Interviewer: The target is TusB, a sulfurtransferase complex subunit from Shewanella: MILHLIKDTPANSSALNTCLRYARKQTDSILLSGNAVNCLLQAEVLAHLADYKIYVSQEDVAARGLTRFLKQIEQVNYSEFVALSLKYDKVISW

The starting binder is a nanobody: QVQLVESGGGLVQPGRSLRLSCAASGYPVDHYRTAWYRQAPGKQRELVASISITDTTEYADSVKGRFTISRDNGKNTVYLQMNSLKPEDTAVYYCNVGGGKYWGQGTQVTVSS

With residues numbered sequentially along each chain, where does it sit?

Designer: Its CDR1 lies against the target's Lys53, Tyr55 and Glu74 and the helical residues Leu84 and Lys87, with Tyr88 alongside. CDR2 reaches the target's Glu80, and CDR3 meets its loops at Tyr52 and Gln72. All structures and outcomes here are computed predictions, unverified by measurement.

Interviewer: Are H31F and Y32F, together in CDR1, worth making?

Designer: Probably, yes. A large gain in binding is predicted. Phe31 keeps the backbone hydrogen bond to the target's Tyr55 and the packing on Lys87 and Tyr88, gives up histidine's hydrogen bond to Tyr88, and reaches Met1. Phe32 extends its position's packing from the target's Lys53 to Tyr55 and Glu74. The binder's Tyr27 and Asp30 lose some packing, but nonpolar rings seem to suit this surface. Either mutation could be responsible, and both carry forward in the incumbent, the best design so far.

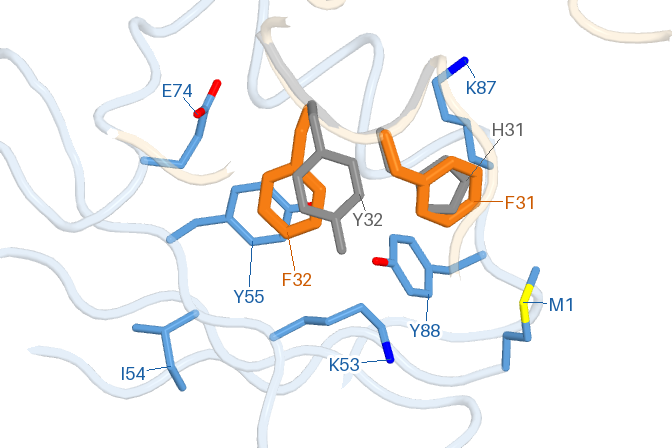
H31F and Y32F near the target's Met1, Lys53, Tyr55 and Tyr88, with old side chains gray, new ones orange and target residues blue. Dashes in these pictures mark polar contacts in a single prediction; the text goes by what most predictions agree on, which may be fewer bonds.

Interviewer: True or false: F32R with I53L strengthens binding.

Designer: False; predicted binding is far weaker, with no reliable placement on the target. Arginine replaces a ring resting on the target's Lys53 and Tyr55, and its charge might be repelled by that lysine. Leucine reshapes a CDR2 residue that only brushes the target. Either could be at fault.

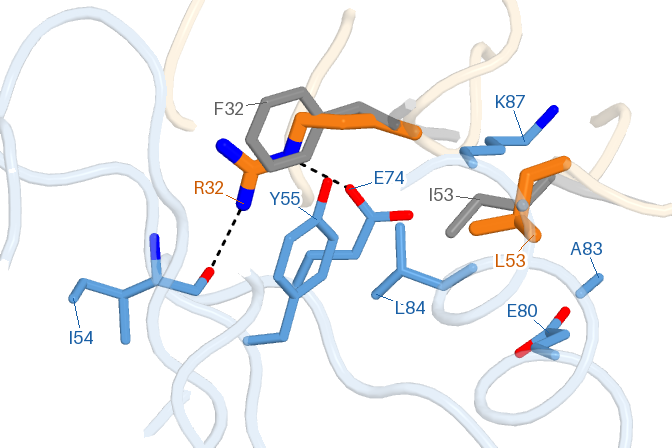
F32R and I53L beside the target's Tyr55, Glu74, Glu80 and Ala83.

Interviewer: Is the design with G99L and K101F worse than the incumbent?

Designer: Yes, far worse in the prediction, and its position is uncertain. In CDR3, Gly99 skims the target's Lys71 to Glu74, while Lys101 hydrogen-bonds to the backbone of target Ala50. Phenylalanine's side chain cannot make that bond, and leucine may restrict the loop.

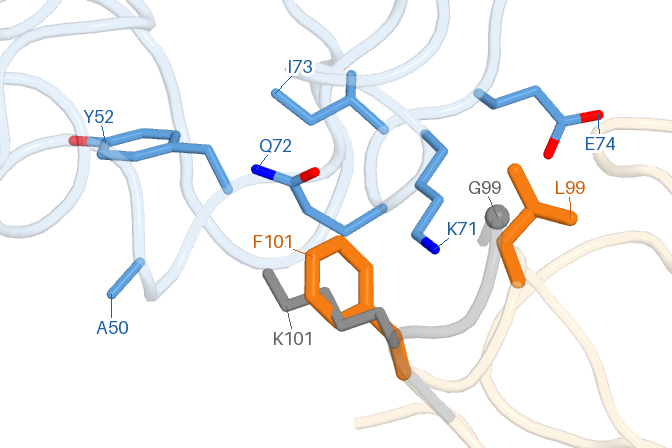
G99L and K101F near the target's Ala50, Tyr52 and Gln72.

Interviewer: How does binding shift, if at all, with F32N and K101L?

Designer: It is predicted to shift sharply downward, leaving no dependable complex. Asparagine is a small, polar substitute for the ring packed on the target's Lys53, Tyr55 and Glu74, and leucine removes the amine bonded to target Ala50. Both losses could matter.

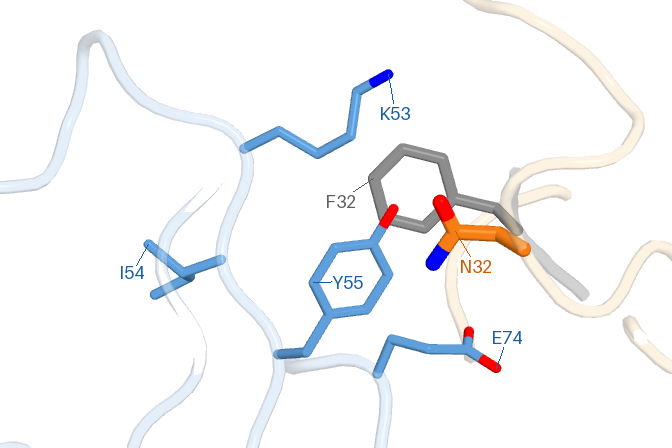
F32N beside the target's Lys53, Tyr55 and Glu74.

Interviewer: Is binding gained or reduced with F31V and F32Y?

Designer: Greatly reduced, as modelled, with no clear docking position. Valine probably cannot span the target's Met1, Lys87 and Tyr88 as Phe31 does. Tyr32 was compatible with a docked starting design, which casts suspicion on valine, although it isn't tested alone.

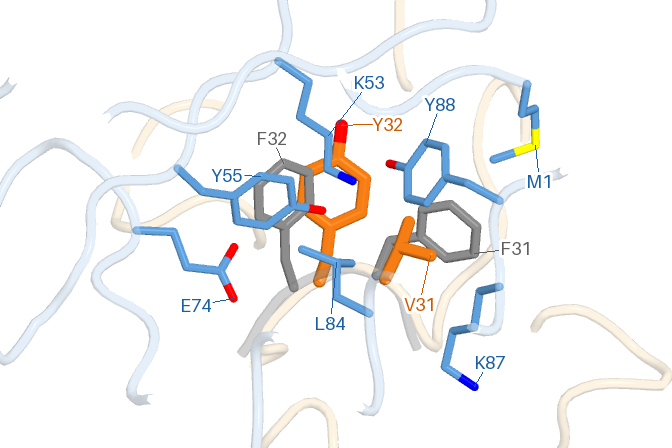
F31V and F32Y among the target's Met1, Lys53, Tyr55 and Tyr88.

Interviewer: What about P28E with T34W in CDR1? Worth it?

Designer: Probably not; binding is predicted to fall. Glu28 forms a salt bridge with the target's Lys53, where proline had no steady contact, and position 34 has none before or after. The binder's Lys101 also loses its bond to target Ala50. Removing proline's rigidity or adding tryptophan's bulk may cost more than the salt bridge returns.

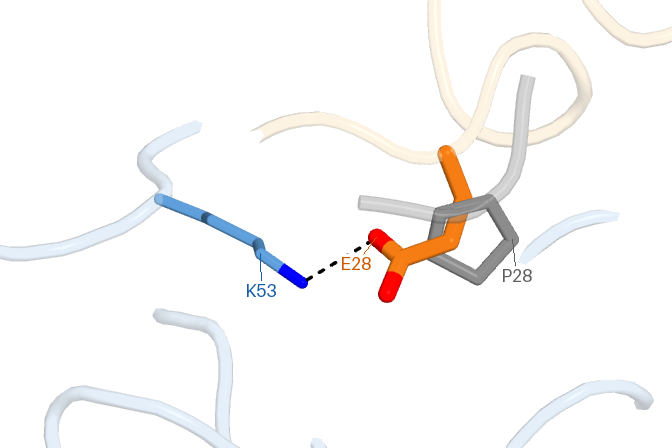
P28E next to the target's Lys53.

Interviewer: True or false: D30W strengthens binding.

Designer: False; binding is expected to weaken greatly, and the binder has no settled position. Asp30 in CDR1 forms a salt bridge with the target's Lys87. Tryptophan removes the charge and adds a large ring, so lost pairing, crowding or both could explain it.

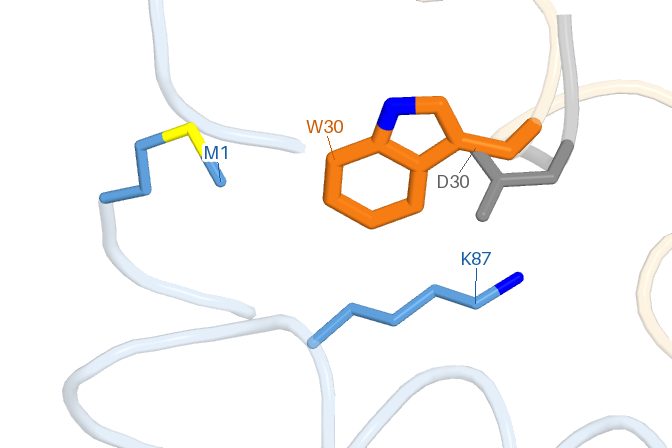
D30W near the target's Met1 and Lys87.

Interviewer: Does S52Q with G99A bind worse than the incumbent?

Designer: Yes, much worse by prediction, with no trustworthy binding mode. Ser52 in CDR2 only grazes the target's Glu80, and Gly99 is similarly light against the Gln72 loop. Both replacements are larger and may not fit, but the old contacts explain little.

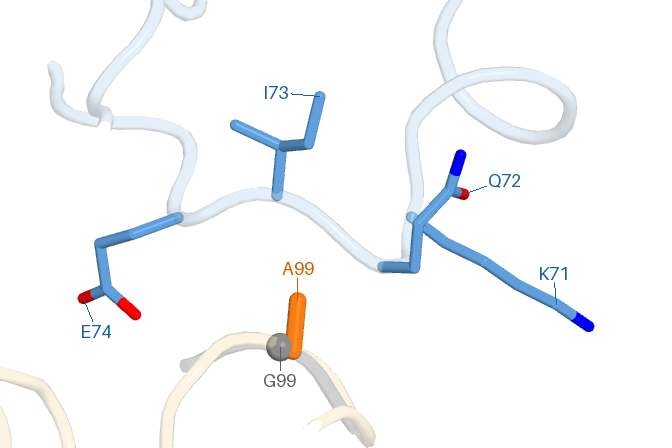
G99A, laid onto the earlier design's pose, beside the target's Lys71 to Glu74.

Interviewer: Can you tell me how binding shifts with I53P and G99A?

Designer: Steeply downward in the prediction, and again the placement is unresolved. The binder's Ile53 lies loosely near the target's Val76, Glu80 and Ala83, and proline could distort CDR2 there. G99A is shared with the previous design, which makes it a suspect without isolating it.

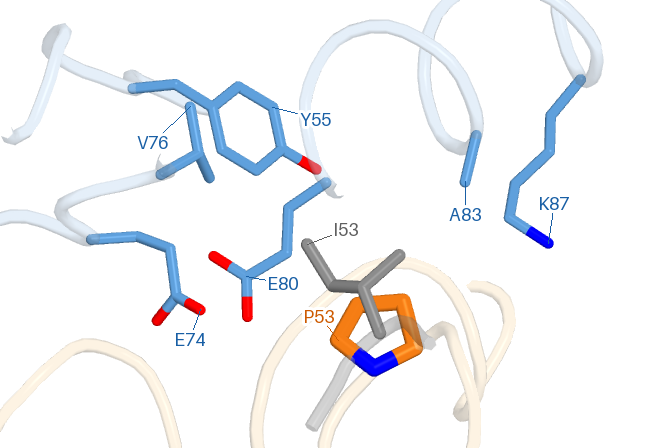
I53P, laid onto the earlier design's pose, near the target's Val76, Glu80 and Ala83.

Interviewer: Is binding gained or reduced with G99F alone?

Designer: Reduced, according to the prediction. The ring packs on the target's Lys71 and Glu74, which glycine hardly touched, so added contact doesn't guarantee improvement. Glycine permits backbone angles that other residues resist, and CDR3 may rely on that.

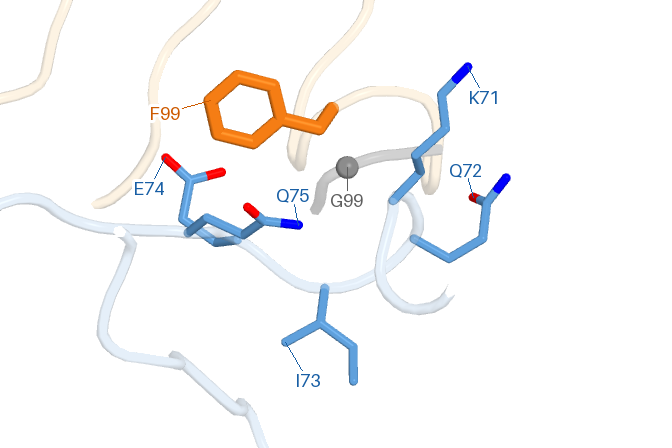
G99F beside the target's Lys71, Gln72 and Glu74.

Interviewer: Is K101Q worth making?

Designer: Probably, yes. A gain in binding is predicted. Lysine's bond to target Ala50 gives way to a hydrogen bond with the backbone of target Ile54 and a backbone-to-backbone bond with Gln72. The shorter, neutral amide can both donate and accept hydrogen bonds, which may let CDR3 seat better. The binder's Tyr27 also gains contacts with the target's Met1 and Thr27, while Phe32 stops packing on target Glu74. K101Q joins the incumbent.

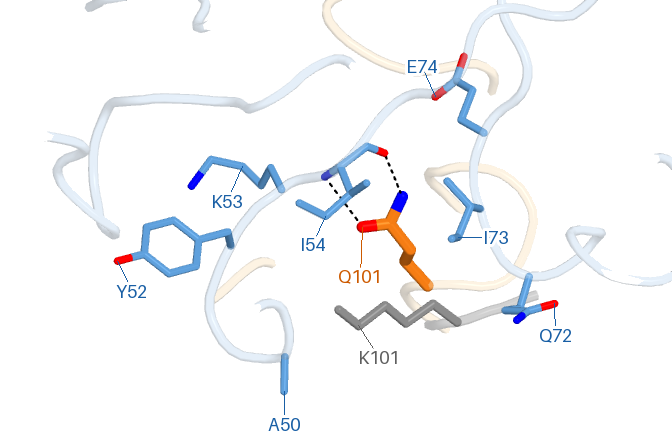
K101Q near the target's Ala50, Ile54 and Gln72.

Interviewer: True or false: F31H with Q101R strengthens binding.

Designer: False; predicted binding gets weaker. His31 recovers its hydrogen bond to the target's Tyr88 but loses Met1. Arg101 bonds to the backbone of the target's Ala50 and Tyr52 and packs on Ile54, giving up both of glutamine's bonds. The binder's Tyr27 also leaves the target's Met1 and Thr27. This resembles the starting arrangement, and small gains elsewhere apparently don't compensate.

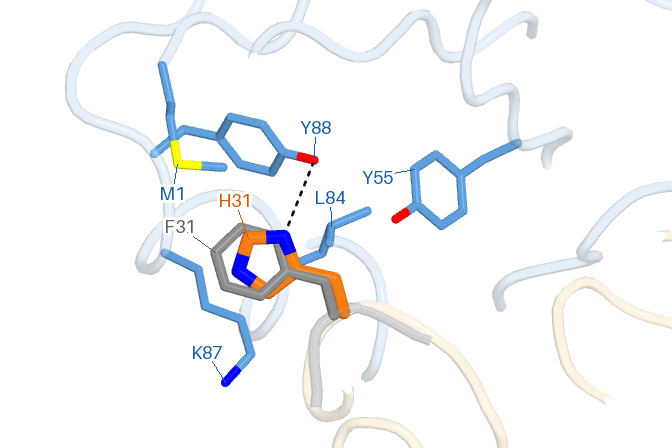
F31H among the target's Met1, Tyr55, Leu84, Lys87 and Tyr88.

Interviewer: Is the design with T34S and T54I worse than the incumbent?

Designer: No, it's predicted to be better. In CDR2, Thr54 packed on the target's Glu80, and isoleucine covers Ser79 as well. Position 34 still has no steady contact, and the binder's Gly98 loses a backbone bond to target Glu74. Broader nonpolar packing on the helix is a plausible reason, though Ser34 could help indirectly. Both mutations carry forward.

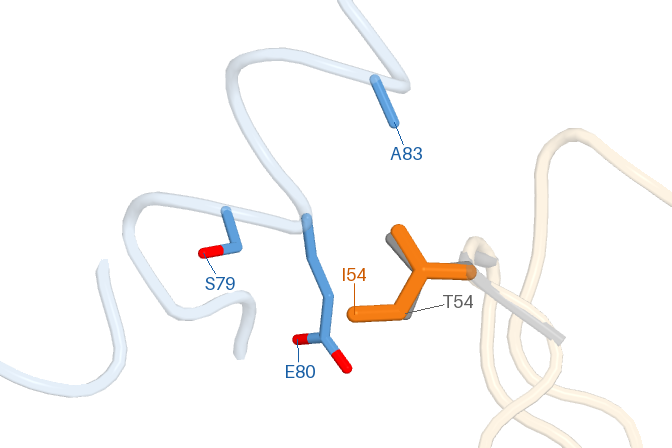
T54I against the target's Ser79, Glu80 and Ala83.

Interviewer: How does binding shift with F31Y and G99E?

Designer: Far downward, as computed, with no convincing docked structure. Tyrosine adds a hydroxyl to the ring nestled against the target's Met1, Lys87 and Tyr88. Glutamate replaces a flexible glycine and brings negative charge near the target's Glu74. Their effects can't be separated.

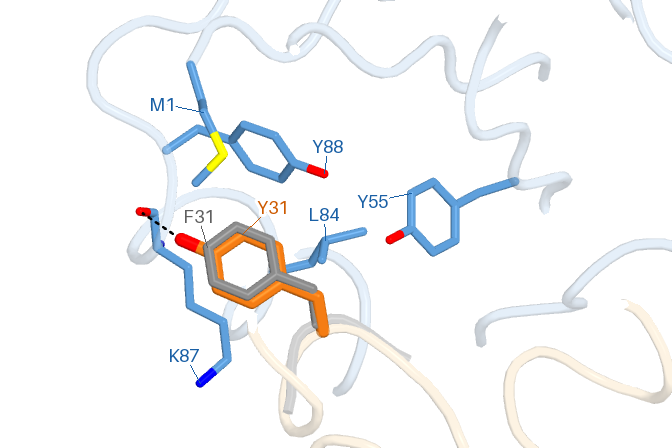
F31Y among the target's Met1, Lys87 and Tyr88.

Interviewer: Is binding gained or reduced with G98R and G100T?

Designer: Predicted binding is heavily reduced. Arg98, like the glycine before it, only brushes the target, forming no salt bridge with Glu74. Thr100 loses glycine's backbone bond to target Gln72. Some packing appears elsewhere, but the binder's Tyr27 loses its hold on the target's Thr27 and Tyr88, suggesting that changes in CDR3 disturb the wider fit.

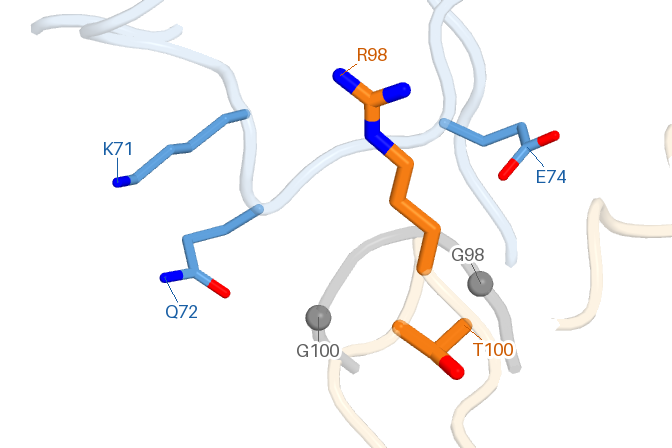
G98R and G100T near the target's Lys71, Gln72 and Glu74, with the old binder laid onto the new pose.

Interviewer: And G98T by itself, is that worth it?

Designer: Probably not; binding is predicted to fall a long way. Threonine packs on the target's Glu74, which glycine only skimmed, and the binder's Arg33 gains a salt bridge with target Glu80. Yet the same Tyr27 contacts disappear. A side chain at 98 may nudge the whole binder out of position.

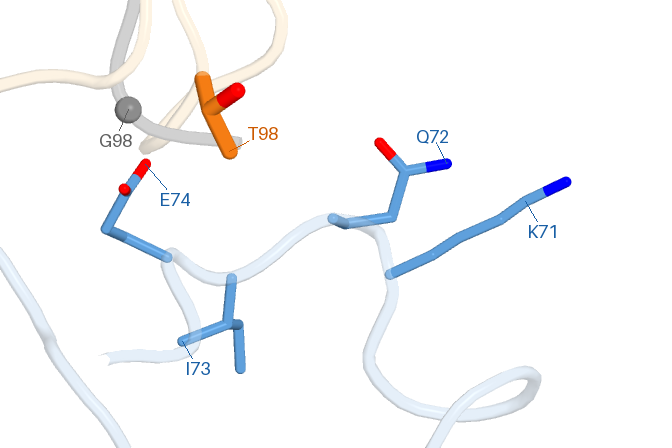
G98T beside the target's Gln72, Ile73 and Glu74.

Interviewer: True or false: R33N with G100V strengthens binding.

Designer: False; modelled binding is much weaker. Asn33 keeps arginine's backbone bond and packing with the target's Glu74 and adds a hydrogen bond to Glu80. Val100 packs on the target's Lys71 and Gln72 but loses the backbone bond, and the binder's Tyr27 again lets go of target Thr27 and Tyr88. The resemblance to the G100T design points toward position 100, though losing arginine's charge could contribute.

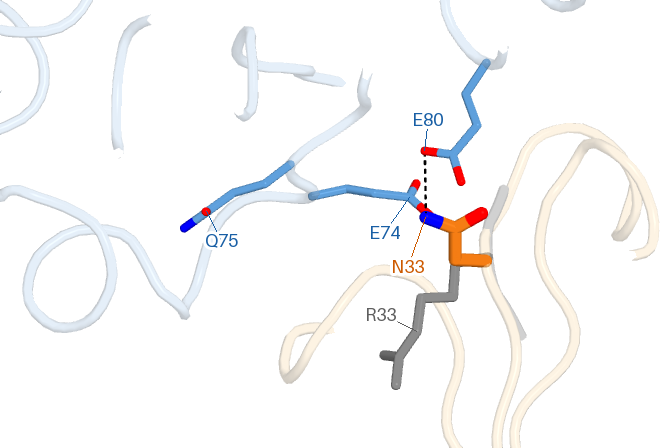
R33N near the target's Glu74 and Glu80.

Interviewer: Is D30P with S52T worse than the incumbent?

Designer: Yes, predicted to be far worse, with no reliable position on the target. Proline removes Asp30's salt bridge with the target's Lys87 and constrains CDR1. Threonine adds a branch where serine just grazed target Glu80. The lost charge echoes D30W, but either mutation could matter.

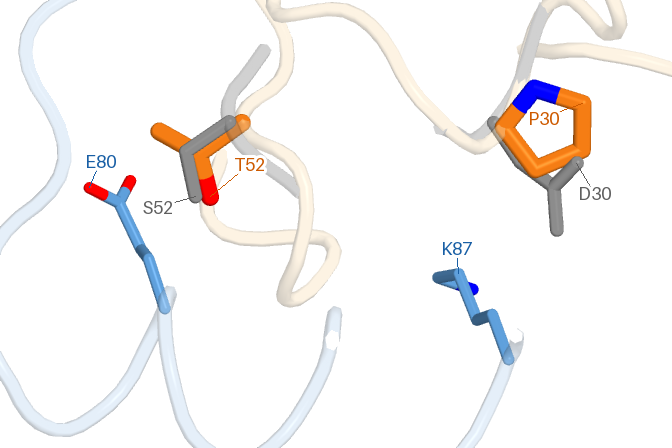
D30P and S52T near the target's Lys87 and Glu80.

Interviewer: Which design comes out best overall?

Designer: The one carrying H31F, Y32F, T34S, T54I and K101Q. It is predicted to bind far better than the start, with a confidently modelled interface. Its sequence is: QVQLVESGGGLVQPGRSLRLSCAASGYPVDFFRSAWYRQAPGKQRELVASISIIDTTEYADSVKGRFTISRDNGKNTVYLQMNSLKPEDTAVYYCNVGGGQYWGQGTQVTVSS

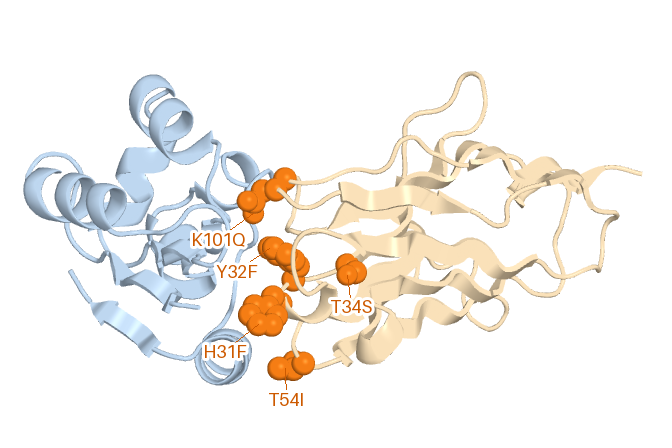
The whole final complex, with the target pale blue, the binder pale orange and side chains that differ from the start as orange spheres.

Interviewer: So what does this target want from a binder?

Designer: The predictions favor an aromatic CDR1. Phe31 packs on the target's Met1, Lys87 and Tyr88, Phe32 on its Lys53 and Tyr55, and Tyr27 contributes packing and hydrogen bonds around its Met1, Thr27, Ser29 and Tyr88. They also favor the acidic Asp30 opposite target Lys87, and nonpolar isoleucines at binder positions 53 and 54 against the helix bearing Ser79, Glu80 and Leu84.

Backbone hydrogen bonds carry much of the rest: binder residue 31 to target Tyr55, 33 to Glu74, and 100 and 101 to Gln72. At 101, the predictions prefer neutral glutamine, which reaches the backbone of target Ile54.

They argue against replacing the glycines at 98 to 100, removing Asp30, or changing the phenylalanines at 31 and 32, although much of that evidence comes from paired mutations. A new salt bridge or extra packing is not enough when it comes at the expense of the existing fit.